Designing a minibinder for an archaeal CBS domain-containing protein

The target is a CBS domain-containing protein from Archaea, possibly a single domain of it.

Target sequence: MWQTAKVKDVVKSPLISVEEGSSVIEAAKVMAERKISGIVITNKGKPVGLVTERDIVSKVVAAGKDPSRTSVKEVMSKPLITIDIEATLLEAVDLMNRKKVRRLLVTRDDEVIGLFTIRDVLALSRICAYCGKPIKPLLPSQPQSEADIIIECSCGAVYMQECAKTVVYCIYCSRKLVTEVYYPPPEDTFSG

Starting binder: QLAWARNPNGPNGKLFKMYQEAQAILKKVYASDDDDDIDIQEVVRIILLMFEFRAELRRRRRRR

Modelled complex:
């Protein structure tokens, strides 16, 4: 049976947001710290809008407004488009295309639990050359340095560590895959 | 070994070509500076290539 990747495989929780009374500069600081290009605006915890980097540039900076004195409510985008957490990636991208948006609010039982972006679809599109599973699902609880080990062959093929250990040699170019990974400071035991 | 992997008419050549195309488009789209500039049609194509690649992998594992 076919496996269809779903929004739940990449949704980021908890939702990163600021209250609608927050200034644009406060929102921009959160966006910079969290490395996000769009931030959800809430009213008493309920999502009411979205502010993107493009919104800040076009509606605040280019408009000559003071970011410290402009509230996010004044510049937020109103189309809050939602998608169920059980939706497929194709359903999500189709909705983005029809509504001309690049971000969707993710719901579970009508409760907003996260944000899904067009770039998150791409995170599931990087697949292991051997098993075909997505290599980097965005799992908020995983340590970034240990669980996300990716083995790349010089030919461009990428593998999950487990699959690289299984095949030992790239299935496309036959070069040996370097699967010995350790963290500093142990060294002296490189194998090439 | 590289020759058979790159043969477009061989069984591994088709699989390799699908994989390479998907990864090349992915790399191109990841290079975009702004999510609003991402071409949705290329994203659709990546998803469809991913499904076809995975379906082909499953077919090969079930063959005799």

All structures and binding effects described here are inferred by computation, not observed in experiments.

Mutant 1. With L2A, predicted binding is unchanged. Position 2 lies in the binder's first helix, where neither leucine nor alanine keeps a lasting contact with the target, so shortening the side chain appears to cost nothing. The starting design remains the baseline, against which each mutant is judged until one improves on it.

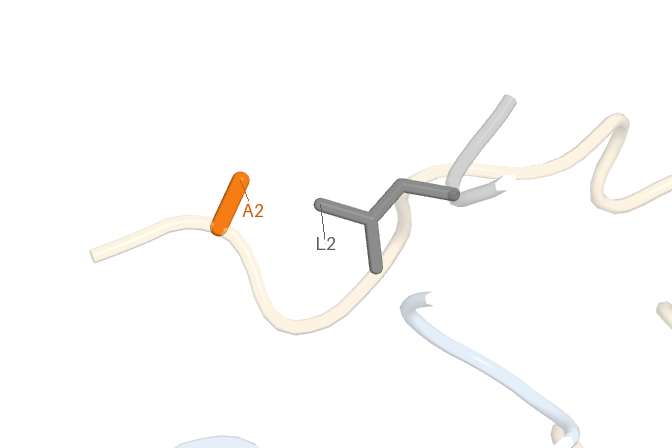
L2A, with the old binder overlaid on the new pose and the old side chain in gray and the new in orange; target residues, blue in these close-ups, are too distant to appear. Only one of the repeated predictions is pictured each time, with dashes for its possible hydrogen bonds; some don't hold up in repeat predictions, and the text doesn't count them.

Mutant 2. I40G, M50L and R58Y, all in the third helix, together leave predicted binding about the same. Ile40 rests against target Met96, Asn97 and Arg102, whereas glycine offers only a backbone hydrogen bond to Asn97. Leu50 keeps methionine's contact with target Ile127 and adds Trp2 and Ser125, while position 58 contributes little in either form. Gains and losses may cancel, and the baseline stays.

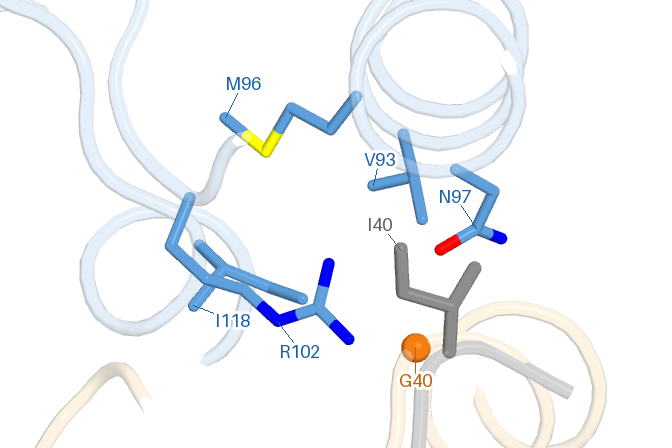
I40G, with target Val93, Met96, Asn97, Arg102 and Ile118.

Mutant 3. The combination Q1S, D34Q and I40R is disfavored by the calculation. It yields no reliable placement of the binder, so only the old contacts offer clues. Gln1 hardly reaches the target, but loop residue Asp34 forms a salt bridge with target Arg54 that neutral glutamine cannot reproduce. Arginine at 40 would also bring positive charge near target Arg102. Either could contribute, and none of the changes is kept.

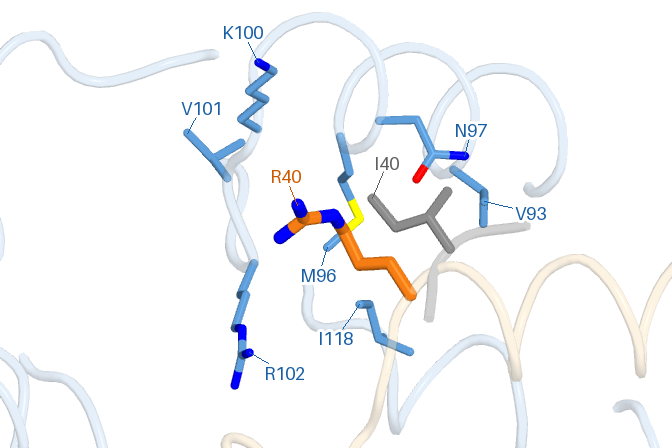
I40R, with target residues including Met96, Asn97, Lys100 and Arg102.

Mutant 4. F51I makes no appreciable difference to predicted binding. In the third helix, Phe51 lies against target Thr4 and Leu90, which the smaller isoleucine only grazes. The aromatic ring therefore seems to add little at this site. The baseline keeps Phe51.

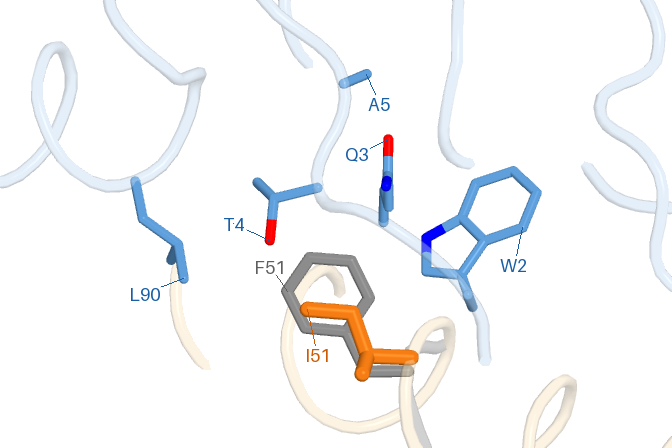
F51I, with target residues including Trp2, Thr4 and Leu90.

Mutant 5. L26W improves predicted binding by a large margin. Leu26, in the second helix, sits against target Leu122, Ser125 and Arg126. Tryptophan keeps these partners and adds a hydrogen bond to the backbone of Leu122, while binder Tyr30 gains a backbone hydrogen bond with target Arg119. The likely advantage is that an indole provides both a broad nonpolar face and an NH donor, which leucine's side chain lacks. This mutant becomes the baseline.

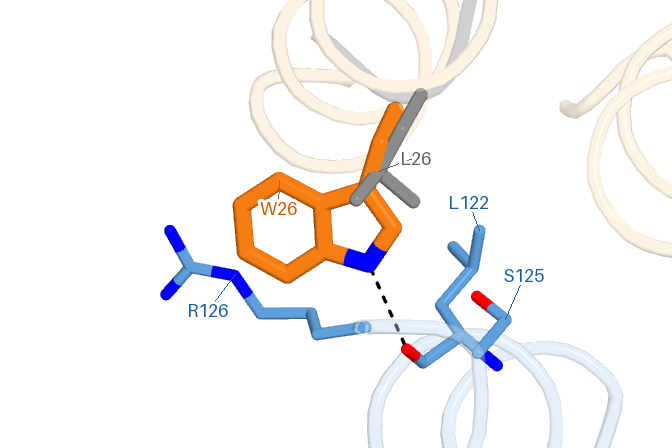
L26W, with target Leu122, Ser125 and Arg126.

Mutant 6. Q23W, V43F and R54L are strongly disfavored by the calculation. The contacts do not explain why. Trp23, in the second helix, gains packing and hydrogen bonds around target Glu152 and Gly156. In the third helix, Phe43 adds target Met96 and Leu122 to valine's partners, and Leu54 still reaches the target but loses arginine's hydrogen bonds to the backbone of Gln3 and Gly132. That loss, or crowding by the larger rings, may outweigh the gains. The mutant is discarded.

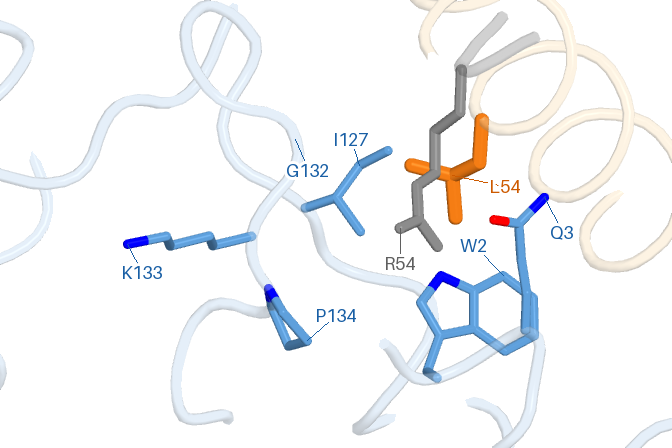
R54L, with target residues including Trp2, Gln3, Ile127 and Gly132.

Mutant 7. Under Y30Q, I38L and R58A, predicted binding is reduced. Gln30 retains tyrosine's backbone hydrogen bond with target Arg119, and loop residue Leu38 retains the contacts with target Arg102 and Ile118 while adding Arg119. Arg58 had only brushed the target. The clear loss is elsewhere, between binder Ile47 and target Val93, which may reflect a small shift in fit but singles out no change. The baseline stands.

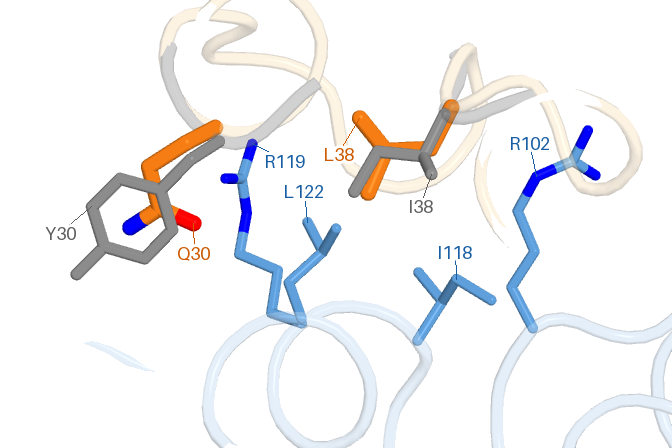
I38L and Y30Q, with target Arg102, Ile118, Arg119 and Leu122.

Mutant 8. Y19D, K27G and D34L sharply reduce predicted binding. The complex cannot be modelled with confidence. In the baseline's second helix, Tyr19 lies against target Ile127, Ala129 and Ala157 and hydrogen-bonds to the backbone of Ile127 and Val158; a short, charged aspartate is an unlikely substitute. The other changes remove the charges that pair with target Glu152 and Arg54, and glycine may loosen the helix. Their shares cannot be separated, and none is retained.

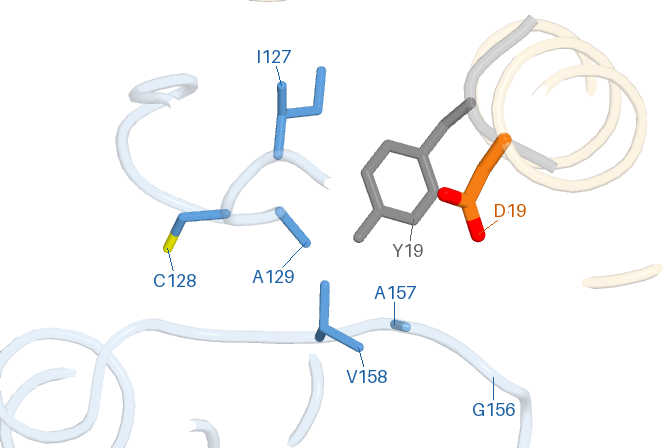
Y19D, with target residues including Ile127, Ala129, Ala157 and Val158.

Mutant 9. The calculation is essentially indifferent to Q23I, D34E and F53V. Ile23 settles against target Arg126 and Gly156, which glutamine only skims. Glu34 loses the salt bridge to target Arg54 and stays near the like-charged Glu53. In the third helix, Val53 keeps target Ile127 but no longer reaches Ala129. These lost contacts seem dispensable here, unless Ile23 compensates for them. The baseline is kept.

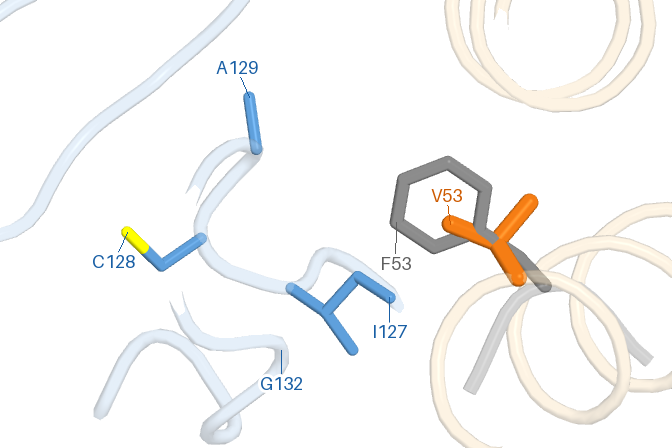
F53V, with target Ile127, Cys128, Ala129 and Gly132.

Mutant 10. D36E, I38Y and F51M bring a large drop in predicted binding. In the loop, Glu36 preserves the salt bridge to target Arg103 but loses aspartate's hydrogen bonds with Thr52 and Arg54. Tyr38 loses the backbone hydrogen bond with target Arg102, as does neighboring Asp35, while Met51 still touches target Leu90. Since position 51 tolerated isoleucine, the likelier cause is that bigger side chains disturb the loop's close fit. These changes are dropped.

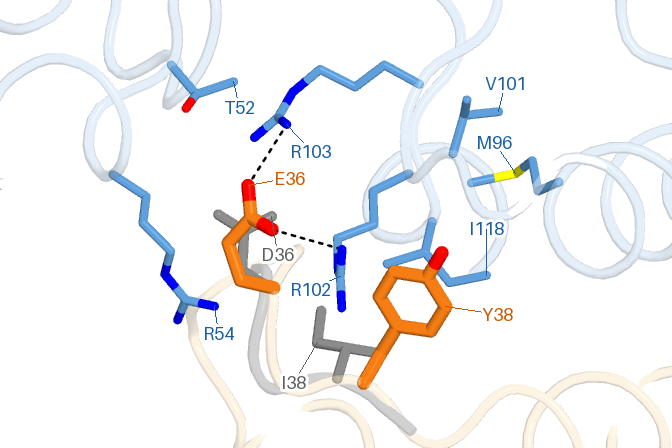
D36E and I38Y, with target residues including Thr52, Arg54, Arg102, Arg103 and Ile118.

Mutant 11. Taken together, A5K, Y30F and D35Y are disfavored by the calculation. Position 5 makes little contact before or after. Phe30 leans on target Arg119 but loses the backbone hydrogen bond with it. Tyr35 spreads over target Arg103, Thr117 and Arg119, giving up aspartate's salt bridge to Arg119 and hydrogen bond to Ser37. Packing is plausibly a poor exchange for negative charge in this arginine-rich patch. The baseline holds.

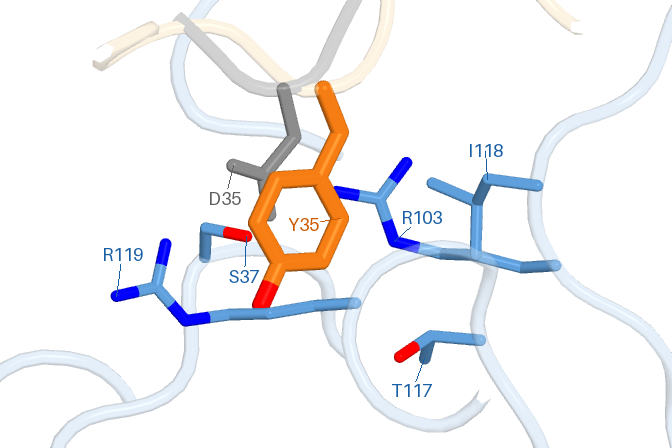
D35Y, with target residues including Ser37, Arg103, Thr117 and Arg119.

Mutant 12. For K27S, S32F and F53E, predicted binding is greatly reduced. No dependable bound arrangement emerges. Serine cannot maintain Lys27's salt bridge to target Glu152, and phenylalanine adds bulk where loop residue Ser32 makes a backbone hydrogen bond with target Arg119. Glutamate at 53 would face nonpolar target Ile127 and Ala129, a probable mismatch, though it is not tested alone. Nothing carries forward.

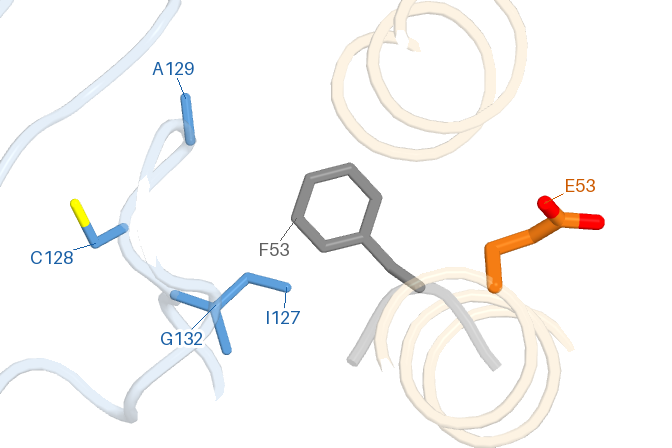
F53E overlaid on the earlier design's pose, with target Ile127, Cys128, Ala129 and Gly132.

Mutant 13. L57I leaves predicted binding much as it was. Late in the third helix, Leu57 lightly touches target Tyr130, Cys131 and Gly132. Isoleucine sits more firmly against Cys131, while binder Trp4 loses target Tyr130. These similarly sized nonpolar residues appear interchangeable here, and Leu57 stays.

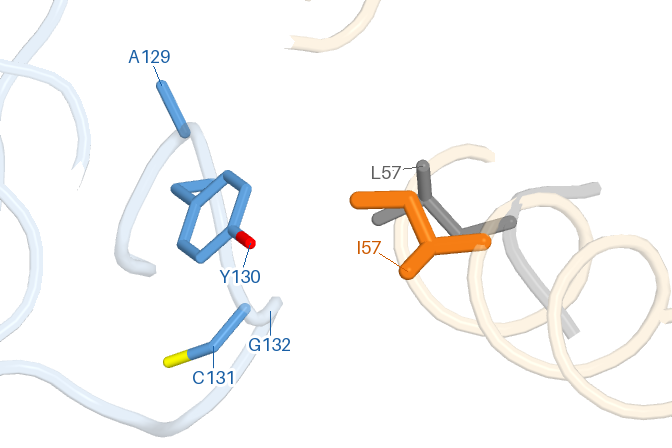
L57I, with target Ala129, Tyr130, Cys131 and Gly132.

Mutant 14. The set W4Y, I47V and M50V is favored by the calculation. Tyr4 gives up tryptophan's contact with target Tyr130. Val47 keeps target Leu89 and Val93 and adds Leu90, and Val50 still meets Ile127. Elsewhere, binder Trp26 and Tyr30 gain target Pro137 and Ile40 gains Ile118, although Asp36 loses a backbone hydrogen bond. Smaller nonpolar side chains may let the third helix seat better, but no single change can be credited. All three enter the new baseline.

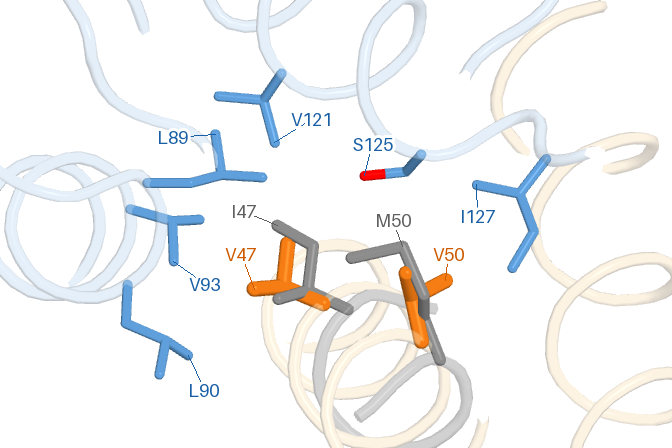
I47V and M50V, with target residues including Leu89, Leu90, Val93 and Ile127.

Mutant 15. Predicted binding is reduced by A3P, Y30D and F53Y. Position 3 stays off the target, though proline could disturb the first helix. Asp30 gains a salt bridge to target Arg119 but loses tyrosine's packing with Leu122, Pro137 and Leu139. Tyr53 adds hydrogen bonds to target Ala129 and Tyr172, while binder Val43 and Val47 both lose target Val93. The new polar contacts apparently fail to repay the lost nonpolar ones, and the baseline remains.

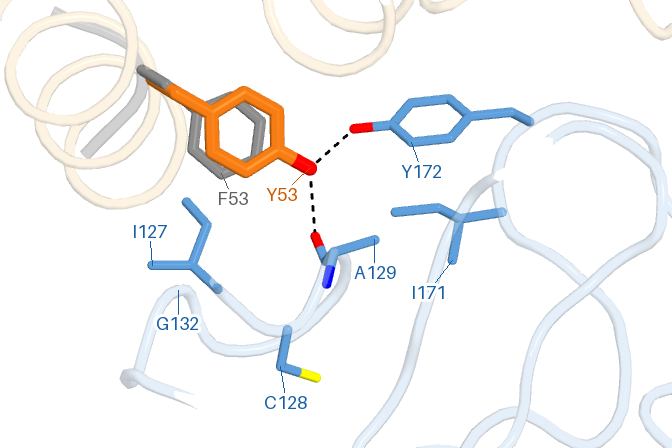
F53Y, with target residues including Ile127, Ala129 and Tyr172.

Mutant 16. Q1D, I38Y and V43W are heavily disfavored by the calculation. Position 1 remains free of the target, and Tyr38 keeps isoleucine's contacts. Trp43 loses target Val93, binder Ile40 loses target Lys100 and Ile118, and Tyr30 loses its hydrogen bond with target Arg119. Crowding is a reasonable inference, since every mutant with a ring at 38 or 43 has fared much worse, though always alongside other changes. The mutant is set aside.

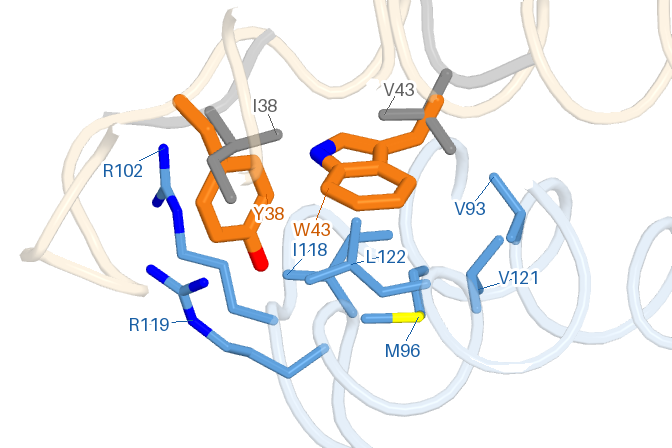
V43W and I38Y, with target residues including Val93, Arg102, Ile118, Val121 and Leu122.

Mutant 17. With Y19I, V47A and F53A, predicted binding is reduced. Ile19 still touches target Ala129 and Ala157 but cannot supply tyrosine's hydrogen bonds to the backbone of Ile127 and Val158. Ala47 scarcely reaches target Leu90 and Val93, and Ala53 only grazes Ile127. Valine was acceptable at both positions, so alanine may be too small, or the loss of Tyr19 may dominate. The baseline is unaltered.

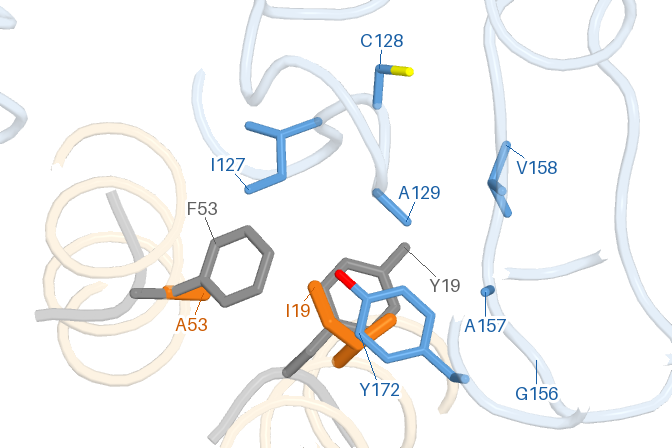
Y19I and F53A, with target residues including Ile127, Ala129, Ala157 and Val158.

The best design overall is mutant 14, carrying W4Y, L26W, I47V and M50V. Its predicted binding is far better than that of the starting design, and its interface is modelled with confidence.

Final binder: QLAYARNPNGPNGKLFKMYQEAQAIWKKVYASDDDDDIDIQEVVRIVLLVFEFRAELRRRRRRR

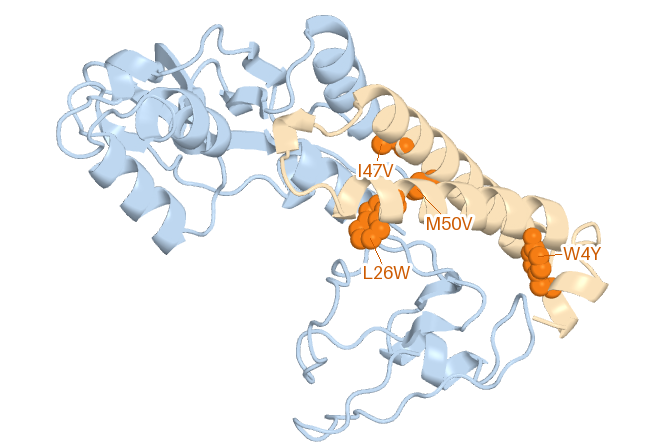
The final complex, with the target in pale blue, the binder in pale orange and the side chains that differ from the start as orange spheres.

On the binder's second helix, the predictions favor tryptophan at 26, the only gain traced to a single change, where it covers target Leu122, Ser125 and Arg126 and donates a hydrogen bond. Mainly on evidence from combined changes, they also favor keeping Tyr19 for its bonds to the target backbone, Lys27 opposite target Glu152, and Tyr30 against target Leu122 and Pro137.

In the loop, they favor short acidic side chains, especially Asp35 and Asp36, facing target Arg54, Arg103 and Arg119, with isoleucine at 38. Along the third helix, they favor modest nonpolar residues: valine at 43 and 47 against the patch around target Val93, and valine at 50 and phenylalanine or valine at 53 against target Ile127. Binder Arg54 is worth retaining for its bond to the backbone of target Gly132, while positions 2, 51 and 57 tolerate the nonpolar swaps tested singly.

The predictions argue against bulky rings at 38 or 43, loss of the charge at 35, charged residues at 19, 30, 40 or 53, and trimming 47 and 53 to alanine, though each of these was tested only in combination.